A helical minibinder against an actinomycete SRPBCC protein

A phenylalanine sits on a helix of our target, with an alanine and a glycine one turn away and charged side chains all around. The target is an SRPBCC domain-containing protein from Actinomycetes, and the binder is an 81-residue miniprotein. Every structure and outcome here comes from computation, with binding judged from modelled complexes and never measured.

Target sequence: MAEDLLSVSTVVEATPAAVWRVLTDGRSAWWPGMLFEPEVGACLTETWEEDGETLRATGTVVGSDALRRLDFVWSEPHWHGTLAVSIRLASVGSGTEVTVIEQGFTSIDAPSTLLAEHVAGWRFHLDRLVQALRNPNRIPD

Starting binder: MSEEEIREFLLRRLKKLFGAENVGSVIYFFARRGITPREIAAFLLRQVAPEIKDPELRRRLLEVLEEIVKEIIRRERAEAQ

This is the structural model for those sequences.
Amino acid sequence: MAEDLLSVSTVVEATPAAVWRVLTDGRSAWWPGMLFEPEVGACLTETWEEDGETLRATGTVVGSDALRRLDFVWSEPHWHGTLAVSIRLASVGSGTEVTVIEQGFTSIDAPSTLLAEHVAGWRFHLDRLVQALRNPNRIPD
Amino acid sequence: MSEEEIREFLLRRLKKLFGAENVGSVIYFFARRGITPREIAAFLLRQVAPEIKDPELRRRLLEVLEEIVKEIIRRERAEAQ
Repeated sequence: MAEDLLSVSTVVEATPAAVWRVLTDGRSAWWPGMLFEPEVGACLTETWEEDGETLRATGTVVGSDALRRLDFVWSEPHWHGTLAVSIRLASVGSGTEVTVIEQGFTSIDAPSTLLAEHVAGWRFHLDRLVQALRNPNRIPD
Repeated sequence: MSEEEIREFLLRRLKKLFGAENVGSVIYFFARRGITPREIAAFLLRQVAPEIKDPELRRRLLEVLEEIVKEIIRRERAEAQ
């Protein structure tokens, strides 16, 4: 049975407010190619370079509950539809659990490797977010 | 070594260590997104190496990461010329 949903999470020793600021106002420090305003209806774009060409994923912010949840949909040119992403914050002790849920892989008839690629990608992005919160003036090595 | 050659070196060594069929697709996915061999190595050190229970496998991964760092340093010194 093909997987339709991924979920990855991490716990960071920071308040939900600090995490929210890094997710929204401070995103360029850890995910410079991802651009959007955290308002429902805002356009979302992620750009990257491949073999000298600029490629782009596009989407829309569909939910924004400050300090708790950011939701968007996005697509790449070769997908047969959109994937839905929910980034959720929950207080755990003195820190915050950040959970990413992405779903819709079966609906877009995704290549068999795409879900695993996105799991690795979200783990990478969450690691970069954690490093940005620990060392706000330093580039992770 | 060029950045592409360093990436291929990393890919070859990771496939040998893990035997995972999706290693290639993940590495090239990262490359498509502009993630450098340096960033991949840092990610592996922080998020993957600590999860490896087999001490010999973990040591071998750390050796690969050291080799990558050496090649990155060599490249940076050559470019500063």

That phenylalanine is F124, and the binder initially surrounds it with F30 from helix 2, I35 from a loop, and E39 and F43 from helix 3. On one side, binder R32 and R33 reach target glutamates, including E46 and E50 on the strands. On the other, binder R46 pairs with target D127. Each design makes substitutions in the reference, the best binder so far.

1. F9E+V26G ranks better than the starting binder and becomes the reference. Binder V26, in helix 2, rests on target A120, whereas the glycine only grazes it. Position 9, in helix 1, makes no lasting contact with either side chain. Removing the valine may let the helix settle differently, but several other contacts disappear, and we cannot credit either substitution alone.

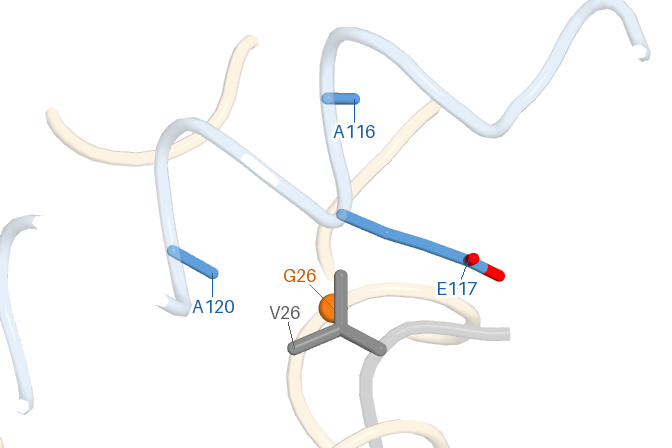
V26G near target A116, E117 and A120, with the old side chain gray, the new one orange and target residues blue. These views use one predicted model apiece and draw its polar contacts as dashes; only those that persist from model to model count as bonds in the text.

2. F29E+F30V+F43L ranks far lower, and the complex can no longer be modelled with confidence. In the reference, binder F29 lies against target E117, F30 covers A120 and F124, and F43 spans R123, F124 and D127. Shrinking the rings around F124 while bringing an acid toward E117 plausibly undermines the centre of the interface. We keep the reference.

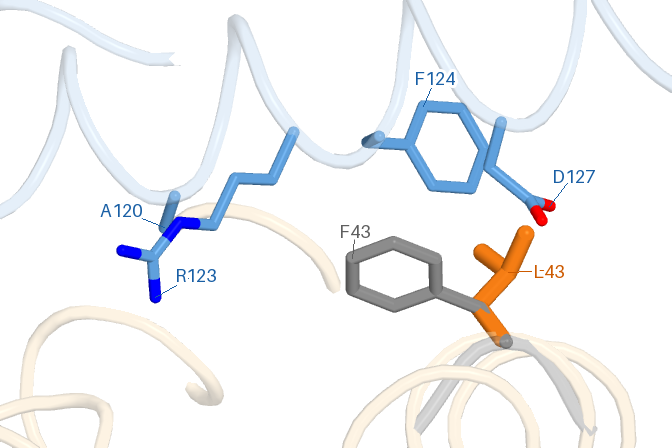
F43L, laid onto the earlier pose, with target A120, R123, F124 and D127.

3. L11E+S25P also ranks far worse and is dropped. Binder L11, in helix 1, has no regular contact with the target, and S25, in helix 2, merely brushes target T113 and E117. The variant has no reliable placement to inspect, and such sparse old contacts do not explain so large a fall.

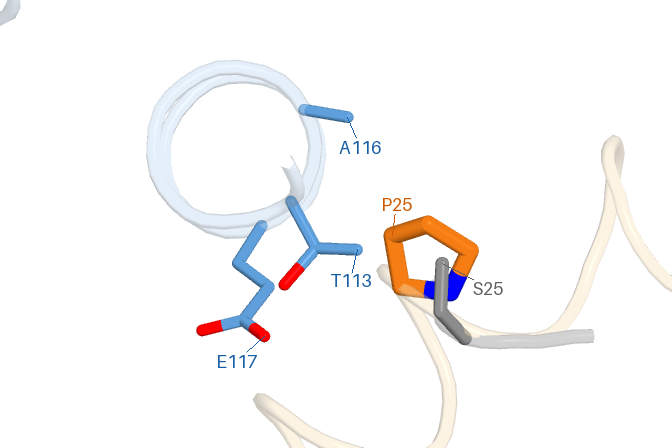
S25P beside target T113, A116 and E117.

4. F18Y is predicted to bind more weakly, so the phenylalanine stays. This ring in binder helix 1 lies against target A120, and as a tyrosine it reaches R123 too. The extra contact brings no benefit, perhaps because the hydroxyl gives up water without finding a good hydrogen-bond partner.

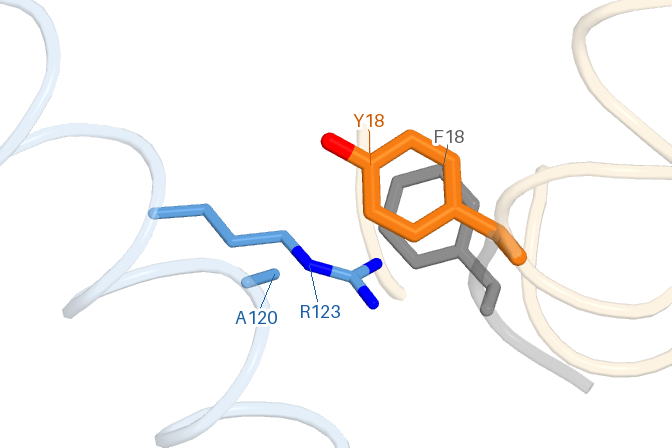
F18Y with target A120 and R123.

5. F29Y+F30L+V48I ranks higher, and we carry all three forward. Binder Y29 keeps the ring against target E117 and adds a hydroxyl, a reasonable match for polar surroundings. L30 still meets target F124 but leaves A120, while I48, in helix 3, just reaches R123. Elsewhere, binder R33 gains a salt bridge to target E76, and R32 and E39 settle against E50 and F124. The gain belongs to the combination.

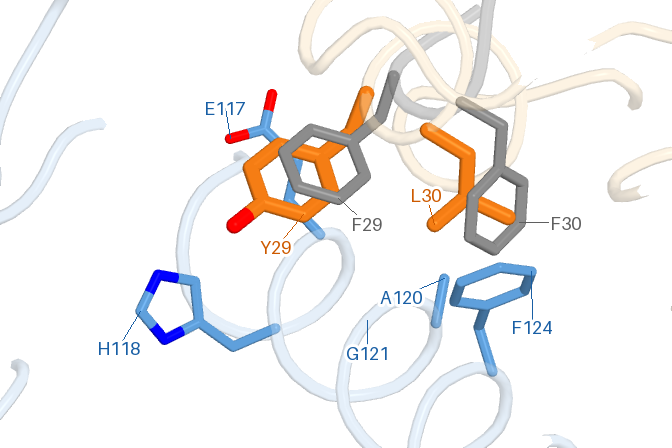
F30L and F29Y among target E117, H118, A120, G121 and F124.

6. With E4R, the design ranks better and takes over as the reference. Neither side chain holds a contact with the target from this spot early in helix 1, so contacts cannot account for the result. Trading a negative charge for a positive one might suit the acidic target at longer range.

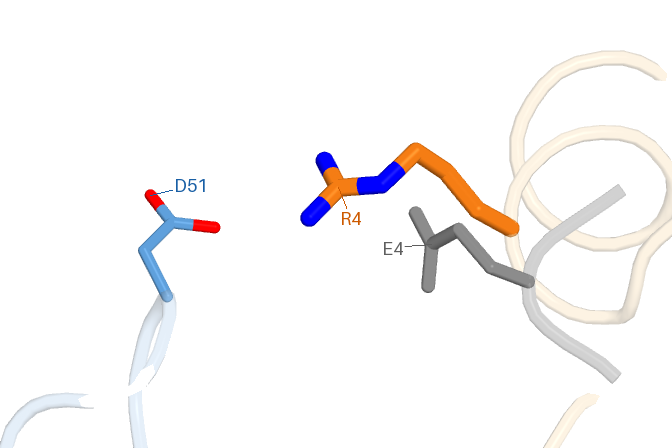
E4R and target D51.

7. K16A+K70R leaves the ranking essentially unchanged, and neither is adopted here. These positions, in binder helices 1 and 4, stay clear of the target before and after, which fits the lack of effect.

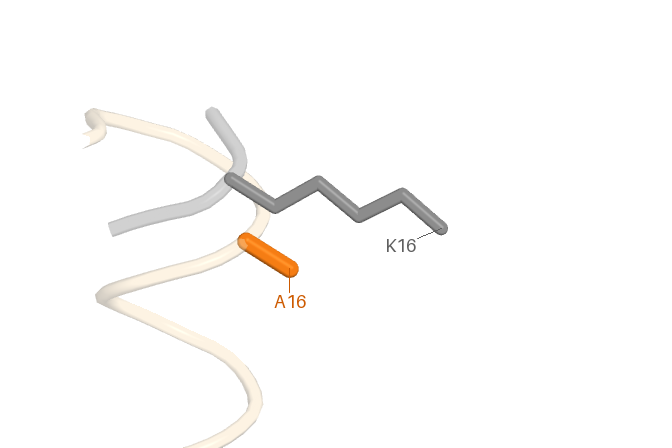
K16A, with no target residue close enough to be drawn.

8. E39A ranks about level with the reference, which keeps its glutamate. Binder E39 leans on target F124 and forms a salt bridge with R128. Alanine retains the F124 contact but loses the bridge, and binder N22 comes away from target A116. The bridge therefore seems dispensable, as ion pairs that compete with water often are.

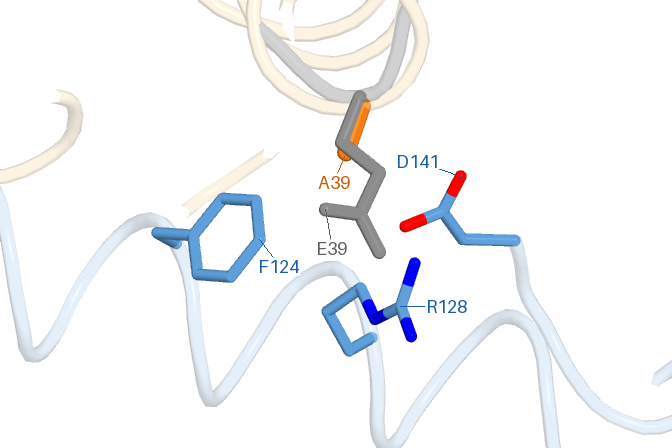
E39A with target F124, R128 and D141.

9. K15E+S25P+T36S+R74E is predicted to bind more tightly, giving us a new reference. Only position 25 meets the target: the serine skims E117, while the proline sits against T113. The others lie in helix 1, the loop and helix 4. Binder R46 also closes onto target D127 as F43 leaves it. Proline can suit the first turn of a helix, though its contribution is not isolated. Since design 3 also contains it, its effect may depend on the accompanying sequence.

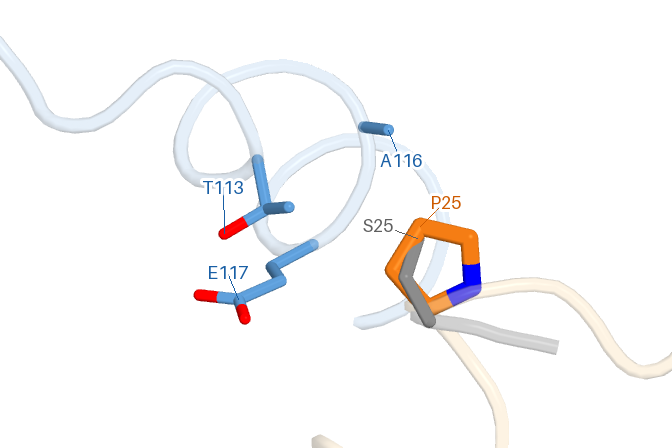
S25P with target T113, A116 and E117.

10. I6M+L11E+K70R+E79A ranks higher again, and all four are kept. None of these positions, in helices 1 and 4, contacts the target steadily, yet the interface shifts. Binder L17, F18 and N22 gain contacts with target R123, A120 and A116, respectively. Binder R33 loses its bridge to E76, and Q47 its hydrogen bonds to R123 and D127. The effect is presumably indirect, through how the helices sit. Both substitutions of design 3 are now tolerated together.

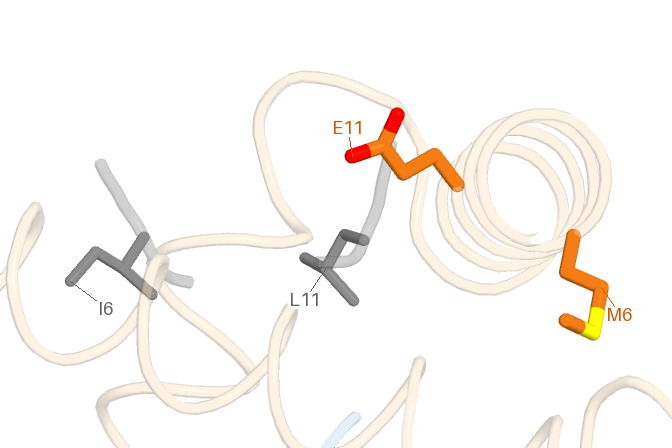
I6M and L11E, with the old binder laid onto the new pose and no target residue close enough to be drawn.

11. N22P+Y29Q+R33Q+F43W ranks lower and is set aside. Binder P22 still meets target A116, and W43 touches the same residues as F43. Q29 stays on target E117 and hydrogen-bonds to E50, but loses G121. Q33 remains against target W48 without the arginine's salt bridge to E46. Binder R32 trades E117 for D51, while F18 and L30 leave A120. The new polar contacts apparently fail to repay these losses.

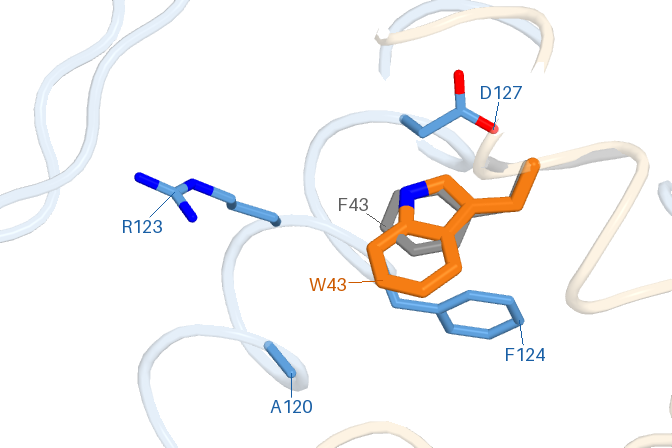
F43W with target A120, R123, F124 and D127.

12. L17K+I35L+F43W is predicted to bind far more weakly, so the reference stands. Binder L17 lies along target R123 and makes a backbone hydrogen bond to it; lysine instead brings a positive charge close to that arginine. L35 and W43 keep their predecessors' partners, but binder Y29 loses target G121 and E39 loses F124. Repulsion is a likely contributor, although the bulkier tryptophan, shared with design 11, could also matter.

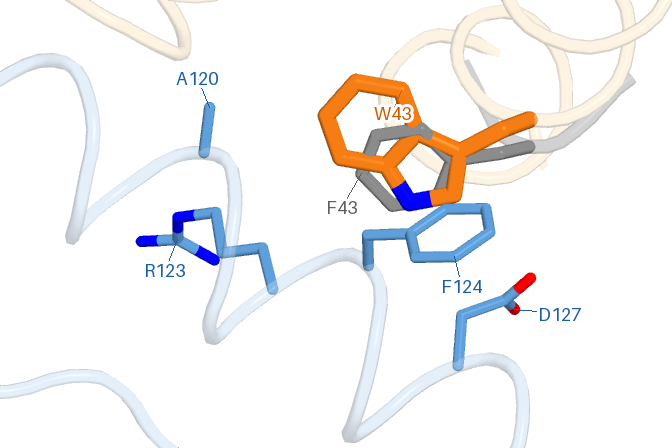
F43W beside target A120, R123, F124 and D127.

13. R12S+P25S+Y29F+L30F ranks far below the reference and is discarded. Position 12 is away from the interface, and the other three restore starting residues. Binder S25 lets go of target T113, and F29 keeps E117 but loses G121. F30 meets A120 and F124, as L30 now does, while binder E39 slips off F124. This suggests that the newer helix 2 residues fit better as a group.

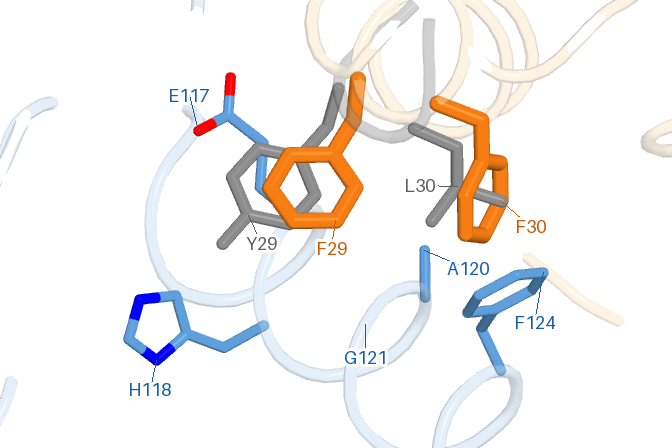
L30F and Y29F with target E117, H118, A120, G121 and F124.

14. For R32H+E39Y+F43R+R46H, the ranking is much worse, with no dependable model of the complex. In the reference, binder R32 pairs with target E50 and E117, and R46 pairs with D127 and hydrogen-bonds to Q131. Histidine is shorter and mostly uncharged, so it is unlikely to replace either. Arginine at 43 would put charge beside target R123 and F124, and tyrosine at 39 would add bulk near F124. We cannot separate these effects, and keep none of the substitutions.

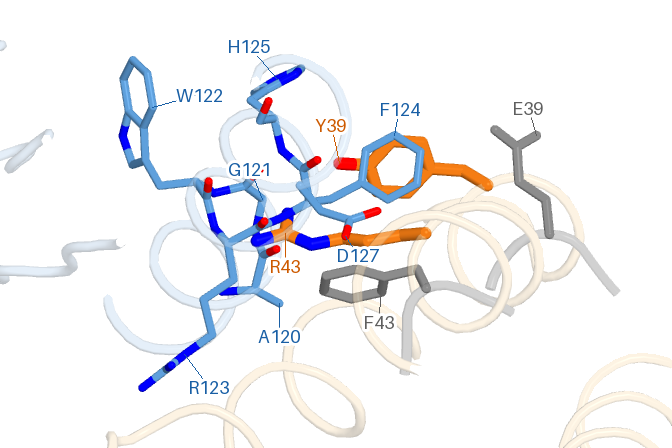
F43R and E39Y, laid onto the earlier pose, with target residues including R123, F124 and D127.

15. F18L+R32K ranks about the same, and the reference is retained. Binder L18 gives up target A120 and only glances off R123. K32 stays against target E50 but loses the arginine's salt bridges, while binder Q47 regains a hydrogen bond to D127. Either the lost contacts matter little or the changes offset one another.

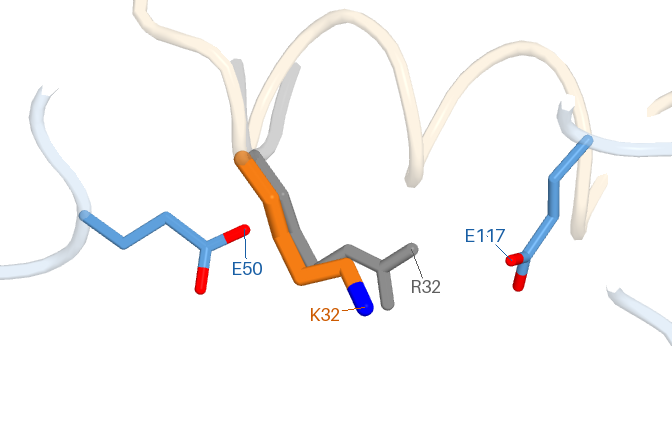
R32K with target E50 and E117.

16. Q47K makes no real difference to the ranking and is not taken up. The glutamine, in binder helix 3, is only in light contact with target R123 and D127, and the lysine holds on to neither. The position appears peripheral in this pose.

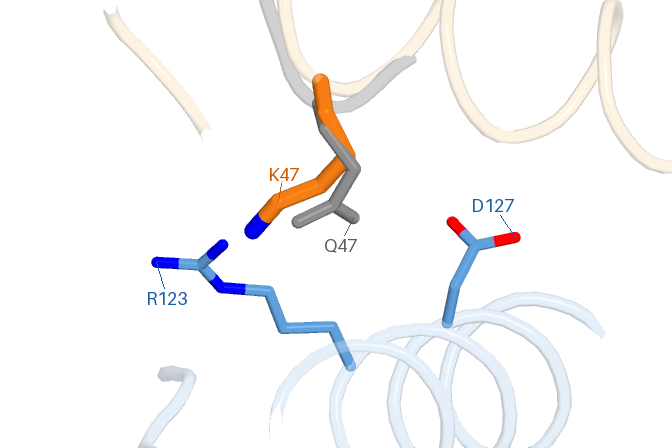
Q47K near target R123 and D127.

17. Y29E ranks worse, so the tyrosine remains. Its ring lies over target E117 and G121, where the missing side chain of glycine leaves room for a flat group. Glutamate loses G121 and puts negative charge next to E117. Lost packing and repulsion probably both count, outweighing the salt bridge that binder R33 regains with target E76.

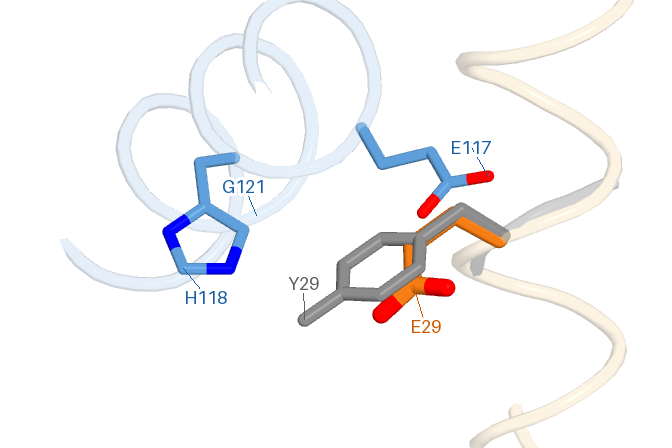
Y29E with target E117, H118 and G121.

The best binder overall is design 10, which accumulates the substitutions of designs 1, 5, 6, 9 and 10. It ranks far above the start, and its interface is predicted with confidence.

Final binder: MSEREMREELERRLEKLFGAENVGPGIYYLARRGISPREIAAFLLRQIAPEIKDPELRRRLLEVLEEIVREIIERERAAAQ

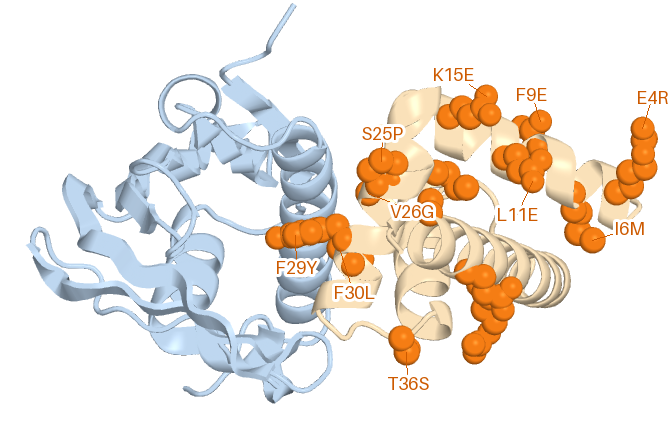
The final complex, with the target pale blue, the binder pale orange and side chains that differ from the start as orange spheres.

So what does this target want? The predictions favor a hydrophobic cluster around target F124, supplied by binder L30, I35 and F43. Along the same target helix, they favor tyrosine at binder position 29 over E117 and G121, and nonpolar residues at 17 and 18 by R123 and A120. P25, against T113, and G26 belong to the preferred sequence, though neither is tested alone.

At the edges, the favored binder offers arginines to target acids: R32 to E50 and E117, R33 to E46, and R46 to D127. The evidence for each comes only from combined substitutions, and lysine appears acceptable at 32. The salt bridge from binder E39 and the glutamine at 47 look optional.

The predictions argue against an acid at binder position 29 and tyrosine at 18, and less directly against positive charge at 17 or 43 and tryptophan at 43. They also favor attention to positions outside the interface, such as R4, since a design can rank higher without any new contact from the substituted residue.